Side-chain changes in a nanobody against a Nakamurella 3'-5' exonuclease

The target is a 3'-5' exonuclease from Nakamurella, possibly one domain of it: MPTGTAPVDGPACLTPEQAVQWATTMLRPGVALVIGISIPTGSAAATEIAVLDTDGRVRAHDWLGEGSSRALHTMVQAVGSRHLLAYNAANVRDWVVVDALRAGVRVGPLADPRRWGCIMRARSMALGTPDRLYPLGTTRGAVAAAGQALTLVQDIAQRRAIGGSAGTDVGRAAPG

The starting nanobody, numbered sequentially rather than by an antibody scheme, is: EVQLVESGGGLVQAGGSLRLSCVASGITISNDLLAWYRQPPGNERDWVATIFKFGTEYADSVKGRFTVSRDNAKNTLYLQMNSLEPEDTATYYCWDADYNIWGQGTLVTVSS

A model of the two together, with the target as the first chain:
């Protein structure tokens, strides 16, 4: 690995018990928002995005890529004081930043990995297999993706079963 | 020590072409979200083009004329600029979003 490897989205490498504590902290009211996206498979890729409170309430649900979006503005307003959680957060963050650039929205802290939390990595850490990646499974749309991701955080915090498909390479097909 | 260094700017006639380079050192940029911005004289810095893991995107004003690319073996980001117009005159900067670092800029001047 070359020196100067990019910062990764949170959390840092955790033991399974630390992952449970992380999930519990993220679920406290006002601490985090959960971001889901869905990328259409067609050539006219407008990113579907949903922003949820940790109690499951939908704060914003938009299509990105054609102009400014209430979801992007919600995240910009929140990112100074809240964590942004997503399944495979590095990929979700990249899509959000690209759409913010296209929309002329100031990207600022949205691009900072330290403001994000990766539920996929937290799941791997909670399972004691930090080097394995577990796919989210099939979702239909951004609200469902965010909801399933939120359910995983709740399951980690409650020490429920969170295993699933064996780990796979997620290099291309981040959420969607 | 992490740094981005742009080069390739200069004076060019309208309708001409230039290729800008942004060489990264101290980091590997192969999967990073990378962008070109430009700052016209006396104006704000404007987004131009982005390359990331899943593709490329362009500002409307440059779409079809500019191409962003990356050479992982040289750890270098490129901007191929064709059909240049006087309105493309600006200092061009590269940005690595993952590290939140900028290069020092390279000046492009397009004369009538």
């Amino acid at each position: 690995m070359p020196t100067g490897t990019a910062p990764v989205d949170g959390p840092a490498c955790l033991t399974p018990e630390q992952a449970v504590q992380w999930a519990t902290t993220m679920l406290r009211p006002g601490v985090a928002l959960v971001i889901g996206i869905s990328i259409p498979t067609g050539s006219a890729a407008a990113t579907e995005i949903a922003v949820l409170d940790t109690d499951g309430r939908v704060r914003a649900h938009d299509w990105l890529g054609e102009g400014s979006s209430r979801a992007l503005h919600t995240m910009v307003q929140a990112v100074g004081s809240r964590h942004l959680l997503a399944y495979n957060a590095a990929n979700v963050r990249d899509w959000v930043v690209v759409d913010a650039l296209r929309a002329g929205v100031r990207v600022g802290p949205l691009a900072d990995p330290r403001r994000w939390g990766c539920i996929m990595r937290a799941r791997s850490m909670a399972l004691g297999t930090p080097d394995r990646l577990y796919p989210l499974g099939t979702t239909r749309g951004a609200v469902a993706a965010a909801g399933q991701a939120l359910t995983l955080v709740q399951d980690i915090a409650q020490r429920r079963a969170i295993g699933g498909s064996a780990g796979t390479d997620v290099g291309r097909a981040a959420p969607g | 020590e992490v740094q981005l260094v742009e080069s390739g700017g200069g004076l060019v006639q309208a309708g001409g072409s230039l290729r800008l380079s942004c060489v990264a050192s101290g980091i590997t940029i192969s999967n990073d979200l990378l962008a070109w911005y430009r700052q016209p004289p006396g104006n704000e810095r404007d987004w131009v083009a982005t390359i990331f893991k899943f593709g490329t995107e362009y500002a409307d004003s440059v779409k079809g004329r500019f191409t962003v690319s990356r050479d992982n073996a040289k750890n270098t980001l490129y901007l191929q600029m064709n059909s240049l117009e006087p309105e493309d005159t600006a200092t061009y900067y590269c940005w690595d979003a993952d590290y939140n670092i900028w290069g020092q800029g390279t000046l492009v001047t397009v004369s009538s």

Nothing here comes from measurement, and every structure and effect is a prediction.

The first candidate, E57K in the nanobody's CDR2, is a far poorer predicted binder than the starting design. Glu57 rests against the target's Val98 and forms a salt bridge with its Arg102. Lysine reverses the charge, and the nanobody can no longer be placed reliably on the target. The likely cause is that attraction to the arginine has become repulsion. The starting design remains the incumbent, the design to beat.

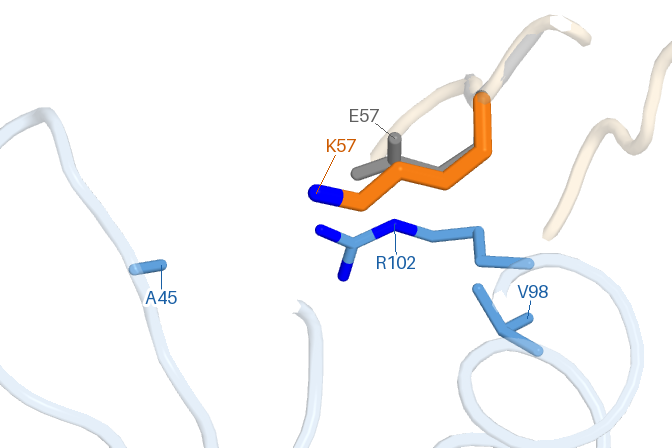
E57K laid onto the earlier design's pose, with the old side chain in gray, the new one in orange and the target's Ala45, Val98 and Arg102 in blue. Dashes in these pictures mark polar contacts in a single prediction; the discussion ignores those that don't recur across predictions.

A97Y, in CDR3, brings a large predicted loss. The binder's small Ala97 only grazes the target's Ala111, and with tyrosine no dependable binding arrangement emerges. A lightly touching residue does not always have much space around it, and the aromatic ring is probably more than this spot can hold.

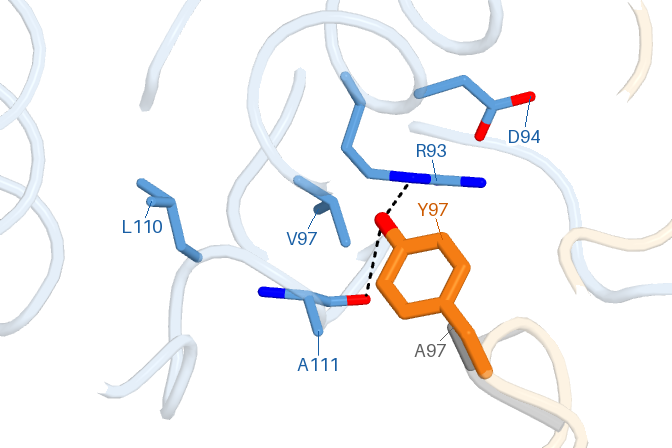
A97Y with the target's Arg93, Asp94, Val97, Leu110 and Ala111.

The CDR2 change F52L is predicted to impair binding severely. The ring of the binder's Phe52 lies against Asp94, Trp95 and Val98 on a target helix. Leucine is also hydrophobic, but it is smaller and branched, and the modelled complex becomes uncertain. This suggests that the patch needs the flat shape of the ring as well as its nonpolar character.

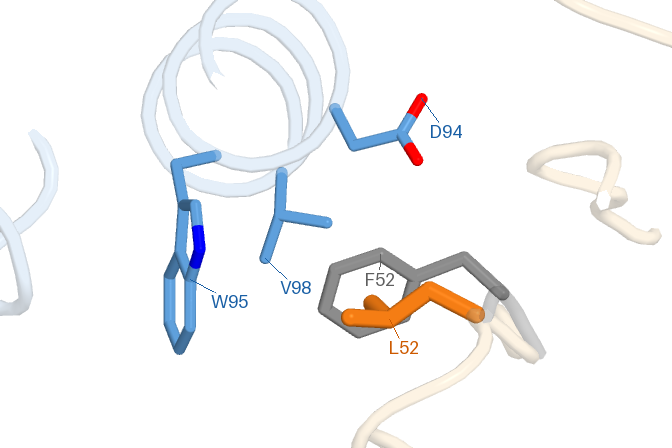
F52L beside Asp94, Trp95 and Val98 of the target.

With A97V in CDR3, the nanobody is a better predicted binder. Where alanine brushed only the target's Ala111, valine also reaches its Arg93 and Val97, though all these contacts are light. Elsewhere, the binder's Trp95 loses its packing against target Ala111. Valine plausibly fills a little spare room without the crowding that tyrosine would cause. A97V is carried forward, and this candidate becomes the incumbent.

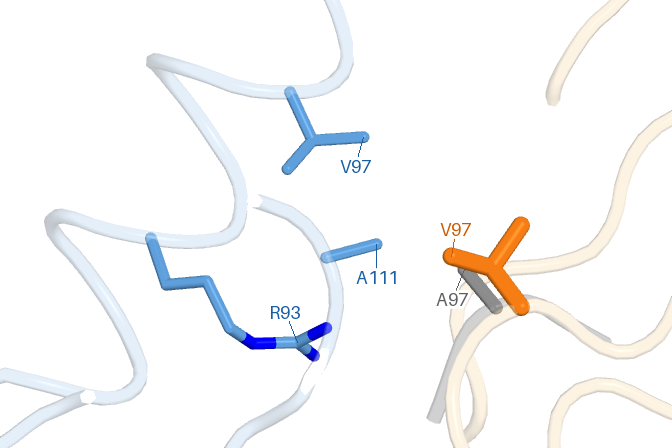
A97V with the target's Arg93, Val97 and Ala111.

Adding F52Y to the new incumbent gives a large predicted loss. Tyrosine keeps the contact with the target's Val98 but gives up those that phenylalanine made with its Asp94 and Trp95. The only chemical difference is a hydroxyl group, which may displace the ring because it needs both space and a polar partner. Taken with the leucine result, this points to a close fit around phenylalanine.

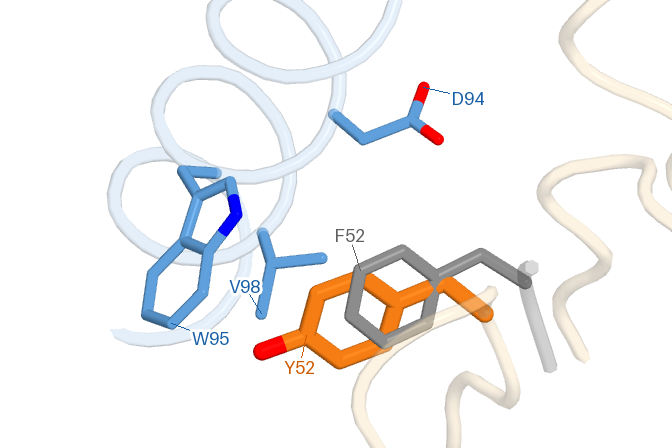
F52Y and the target residues Asp94, Trp95 and Val98.

L33Y, in CDR1, makes a much poorer predicted binder. The nanobody's Leu33 nestles against Asp94, Val97 and Val98 of the target helix, where the valines offer a natural match for an aliphatic side chain. With tyrosine the nanobody finds no convincing position, perhaps because a long, rigid ring holds the two surfaces apart.

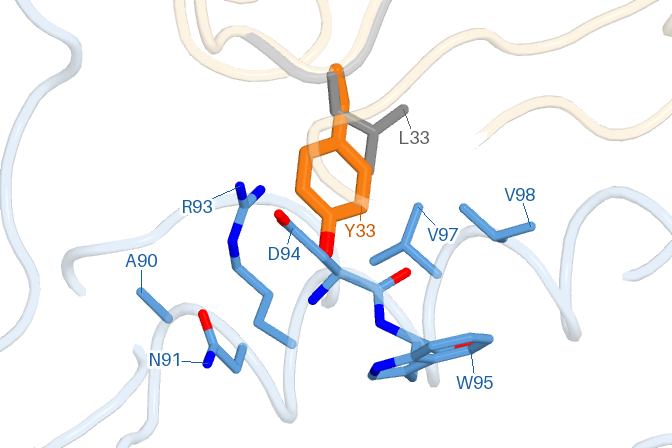
L33Y laid onto the earlier design's pose, with target residues including Asp94, Val97 and Val98.

L33M is predicted to weaken binding greatly as well. Leucine's packing against the target's Asp94, Val97 and Val98 gives way to a complex too uncertain to interpret. Methionine is nonpolar and similar in volume, but it is unbranched and more flexible. Since neither replacement is tolerated, the compact, branched shape of leucine seems to matter.

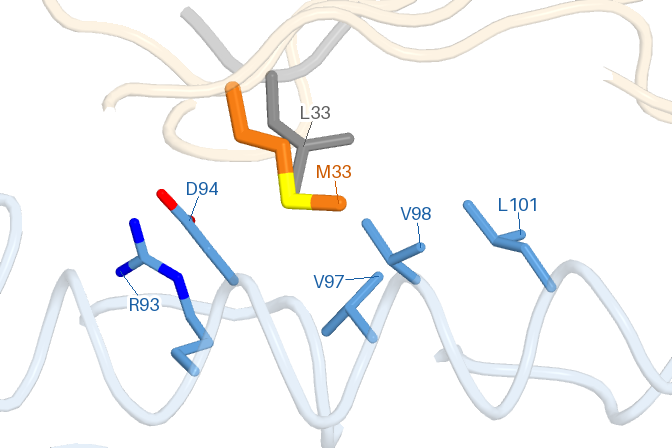
L33M among the target's Arg93, Asp94, Val97, Val98 and Leu101.

A large predicted loss follows from D98E in CDR3. In the incumbent, the binder's Asp98 touches the target's Ala6 and makes a salt bridge with its Arg93, despite lying near its negatively charged Asp94. Glutamate loses both favorable contacts and keeps the like-charged neighbor. The nanobody also shifts, and its Trp95 leaves the target's Val107. The charge is conserved, so the added length apparently puts the carboxylate in a less useful place.

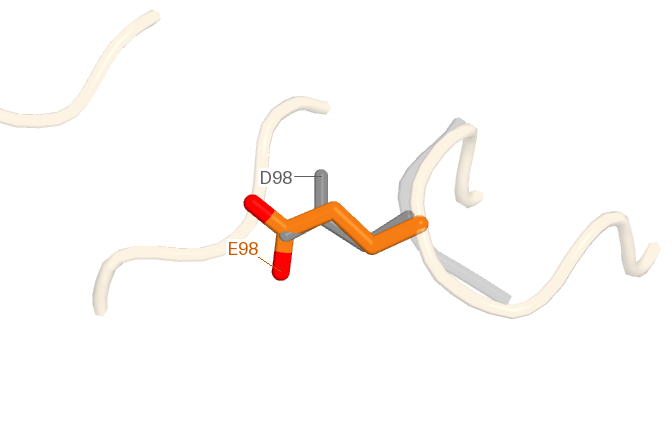
D98E with the old binder laid onto the new pose and no target residue near enough to draw.

The candidate carrying T28I in CDR1 is a poorer predicted binder. Thr28 makes only a glancing contact with Gly4, in a loop near the start of the target chain, and isoleucine makes no lasting contact at all. The change adds hydrophobic surface without finding it a partner, although so faint a lost contact hardly explains the result.

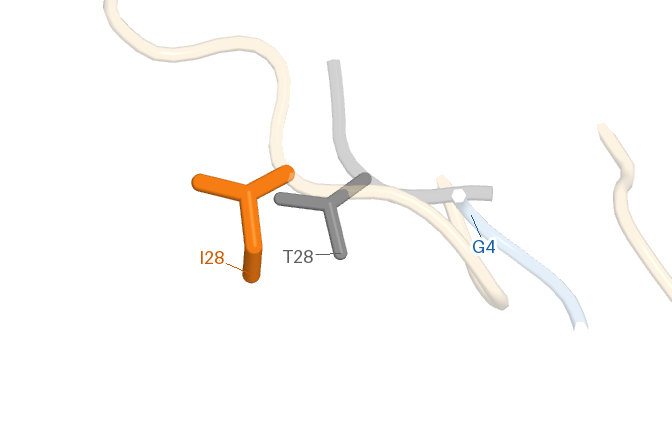
T28I with Gly4 of the target.

Y99R, in CDR3, leaves predicted binding about the same. The binder's Tyr99 hydrogen bonds to the backbone of the target's Thr5 and Ala6 and lies against those residues and Pro7. Arginine holds none of these contacts steadily, so the contacts alone do not account for the outcome. This loop may contribute less than its appearance suggests. With no gain, the incumbent keeps tyrosine.

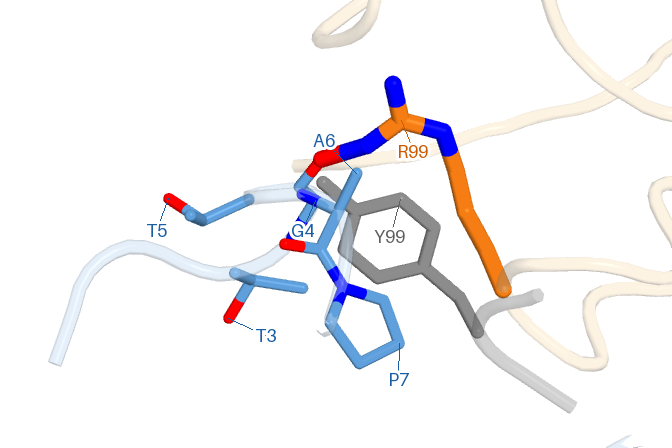
Y99R alongside the target's Thr3, Gly4, Thr5, Ala6 and Pro7.

N31R, in CDR1, is predicted to impair binding sharply. The binder's Asn31 has no consistent contact with the target, yet with arginine the placement of the whole nanobody becomes doubtful. No lost contact explains this. Asparagine might support the shape of its own loop, or a long, positive side chain might be hard to accommodate.

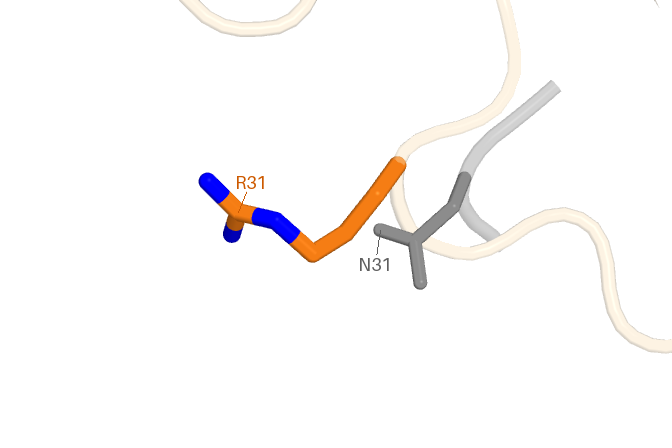
N31R, with no target residue close enough to be shown.

F54Y, in CDR2, produces a predicted loss. The binder's Phe54 sits against the target's Asn91 and Trp95. Tyrosine retains both contacts and adds a hydrogen bond to that asparagine, which on contacts alone would look like progress. One possible reading is that the new bond does not repay the cost of taking the hydroxyl out of water.

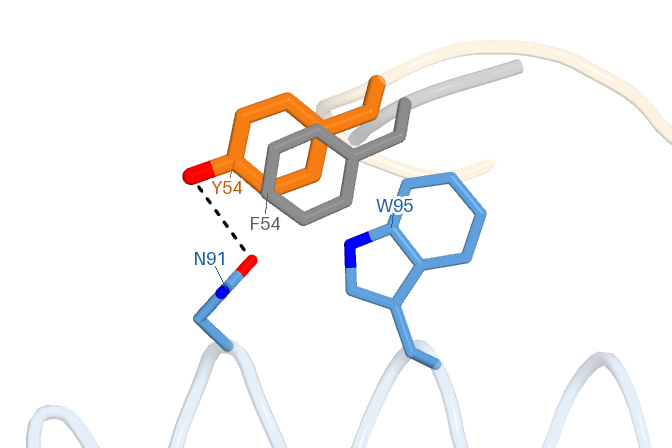
F54Y beside the target's Asn91 and Trp95.

At the same position, F54W yields a far poorer predicted binder. Tryptophan likewise preserves the packing against the target's Asn91 and Trp95 and gains a hydrogen bond to Asn91. Again the contacts do not reveal the penalty, but the steeper loss with the larger ring suggests that added bulk strains the fit.

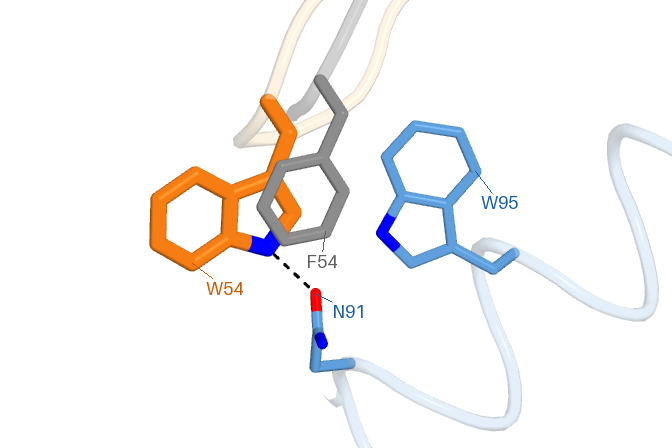
F54W with Asn91 and Trp95 of the target.

F54P is also predicted to impair binding, though less than tryptophan. Proline still meets the target's Trp95 but no longer reaches its Asn91, and the binder's own Trp95 loses contact with target Val107. Proline offers less surface and restricts the backbone. Taken together, the changes at position 54 suggest that phenylalanine covers the site without surplus bulk or polarity.

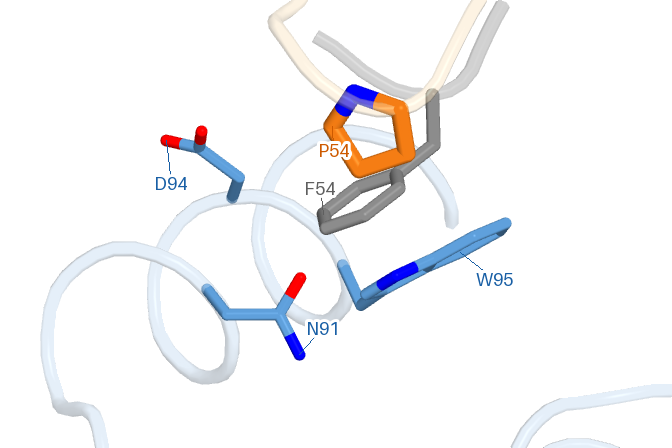
F54P with the target's Asn91, Asp94 and Trp95.

E57D, in CDR2, delivers a predicted gain. Aspartate keeps glutamate's contact with the target's Val98 and its salt bridge to Arg102, while the binder's Trp95 trades target Val107 for Leu101. Like charges also draw close, with binder Asp57 near target Asp99 and binder Lys63 near target Arg102, so the contacts give a mixed picture. The shorter acid may hold the salt bridge with less flexibility or allow snugger packing nearby, while preserving the charge that lysine reversed. This candidate becomes the incumbent.

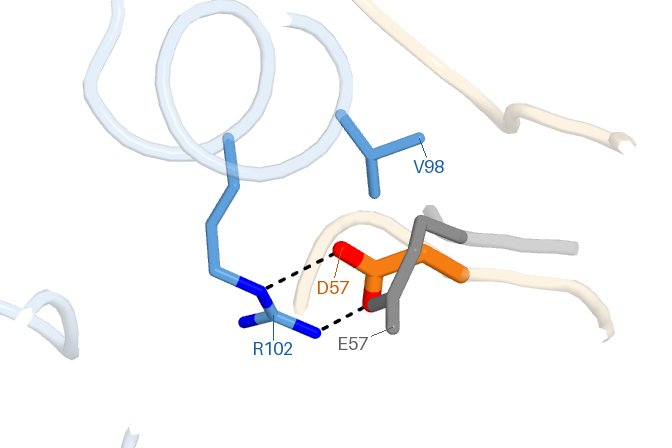
E57D with the target's Val98 and Arg102.

The best design overall is A97V+E57D, a far better predicted binder than the starting nanobody, with a confidently modelled interface: EVQLVESGGGLVQAGGSLRLSCVASGITISNDLLAWYRQPPGNERDWVATIFKFGTDYADSVKGRFTVSRDNAKNTLYLQMNSLEPEDTATYYCWDVDYNIWGQGTLVTVSS

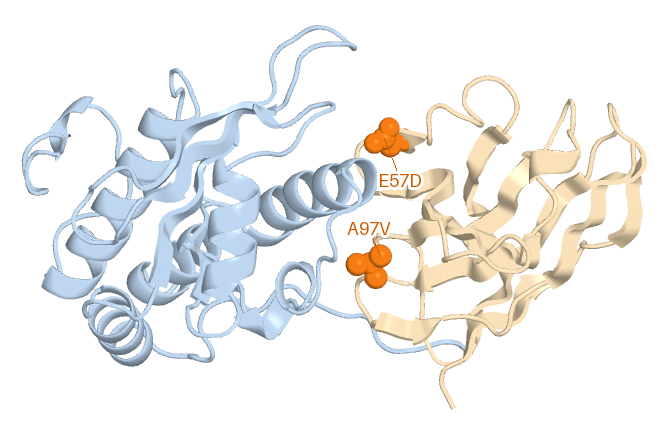
The whole final complex, with the target in pale blue, the binder in pale orange and the side chains of A97V+E57D as orange spheres.

The predictions favor a binder that fits closely against the target's helical surface from Asn91 to Arg102. The binder's nonpolar core is a branched Leu33 against target Val97 and Val98, together with unsubstituted rings at Phe52 and Phe54 against target Trp95. In the final model, the binder's Trp47 and Trp95 also cover target Leu101 and its Lys53 hydrogen bonds to target Asn91, although no candidate tests those positions.

Around that core, the predictions favor short acidic side chains facing the target's arginines, with binder Asp57 paired to Arg102 and binder Asp98 to Arg93. Binder position 97 does best with the modest bulk of valine, while the loop contacts of binder Tyr99 appear more dispensable. The binder changes to avoid are a positive charge at 57, a longer acid at 98, tyrosine at 33 or 97, arginine at 31 and isoleucine at 28. Even conservative replacements at 33, 52 and 54 are predicted to impair binding, including those that add a hydrogen bond.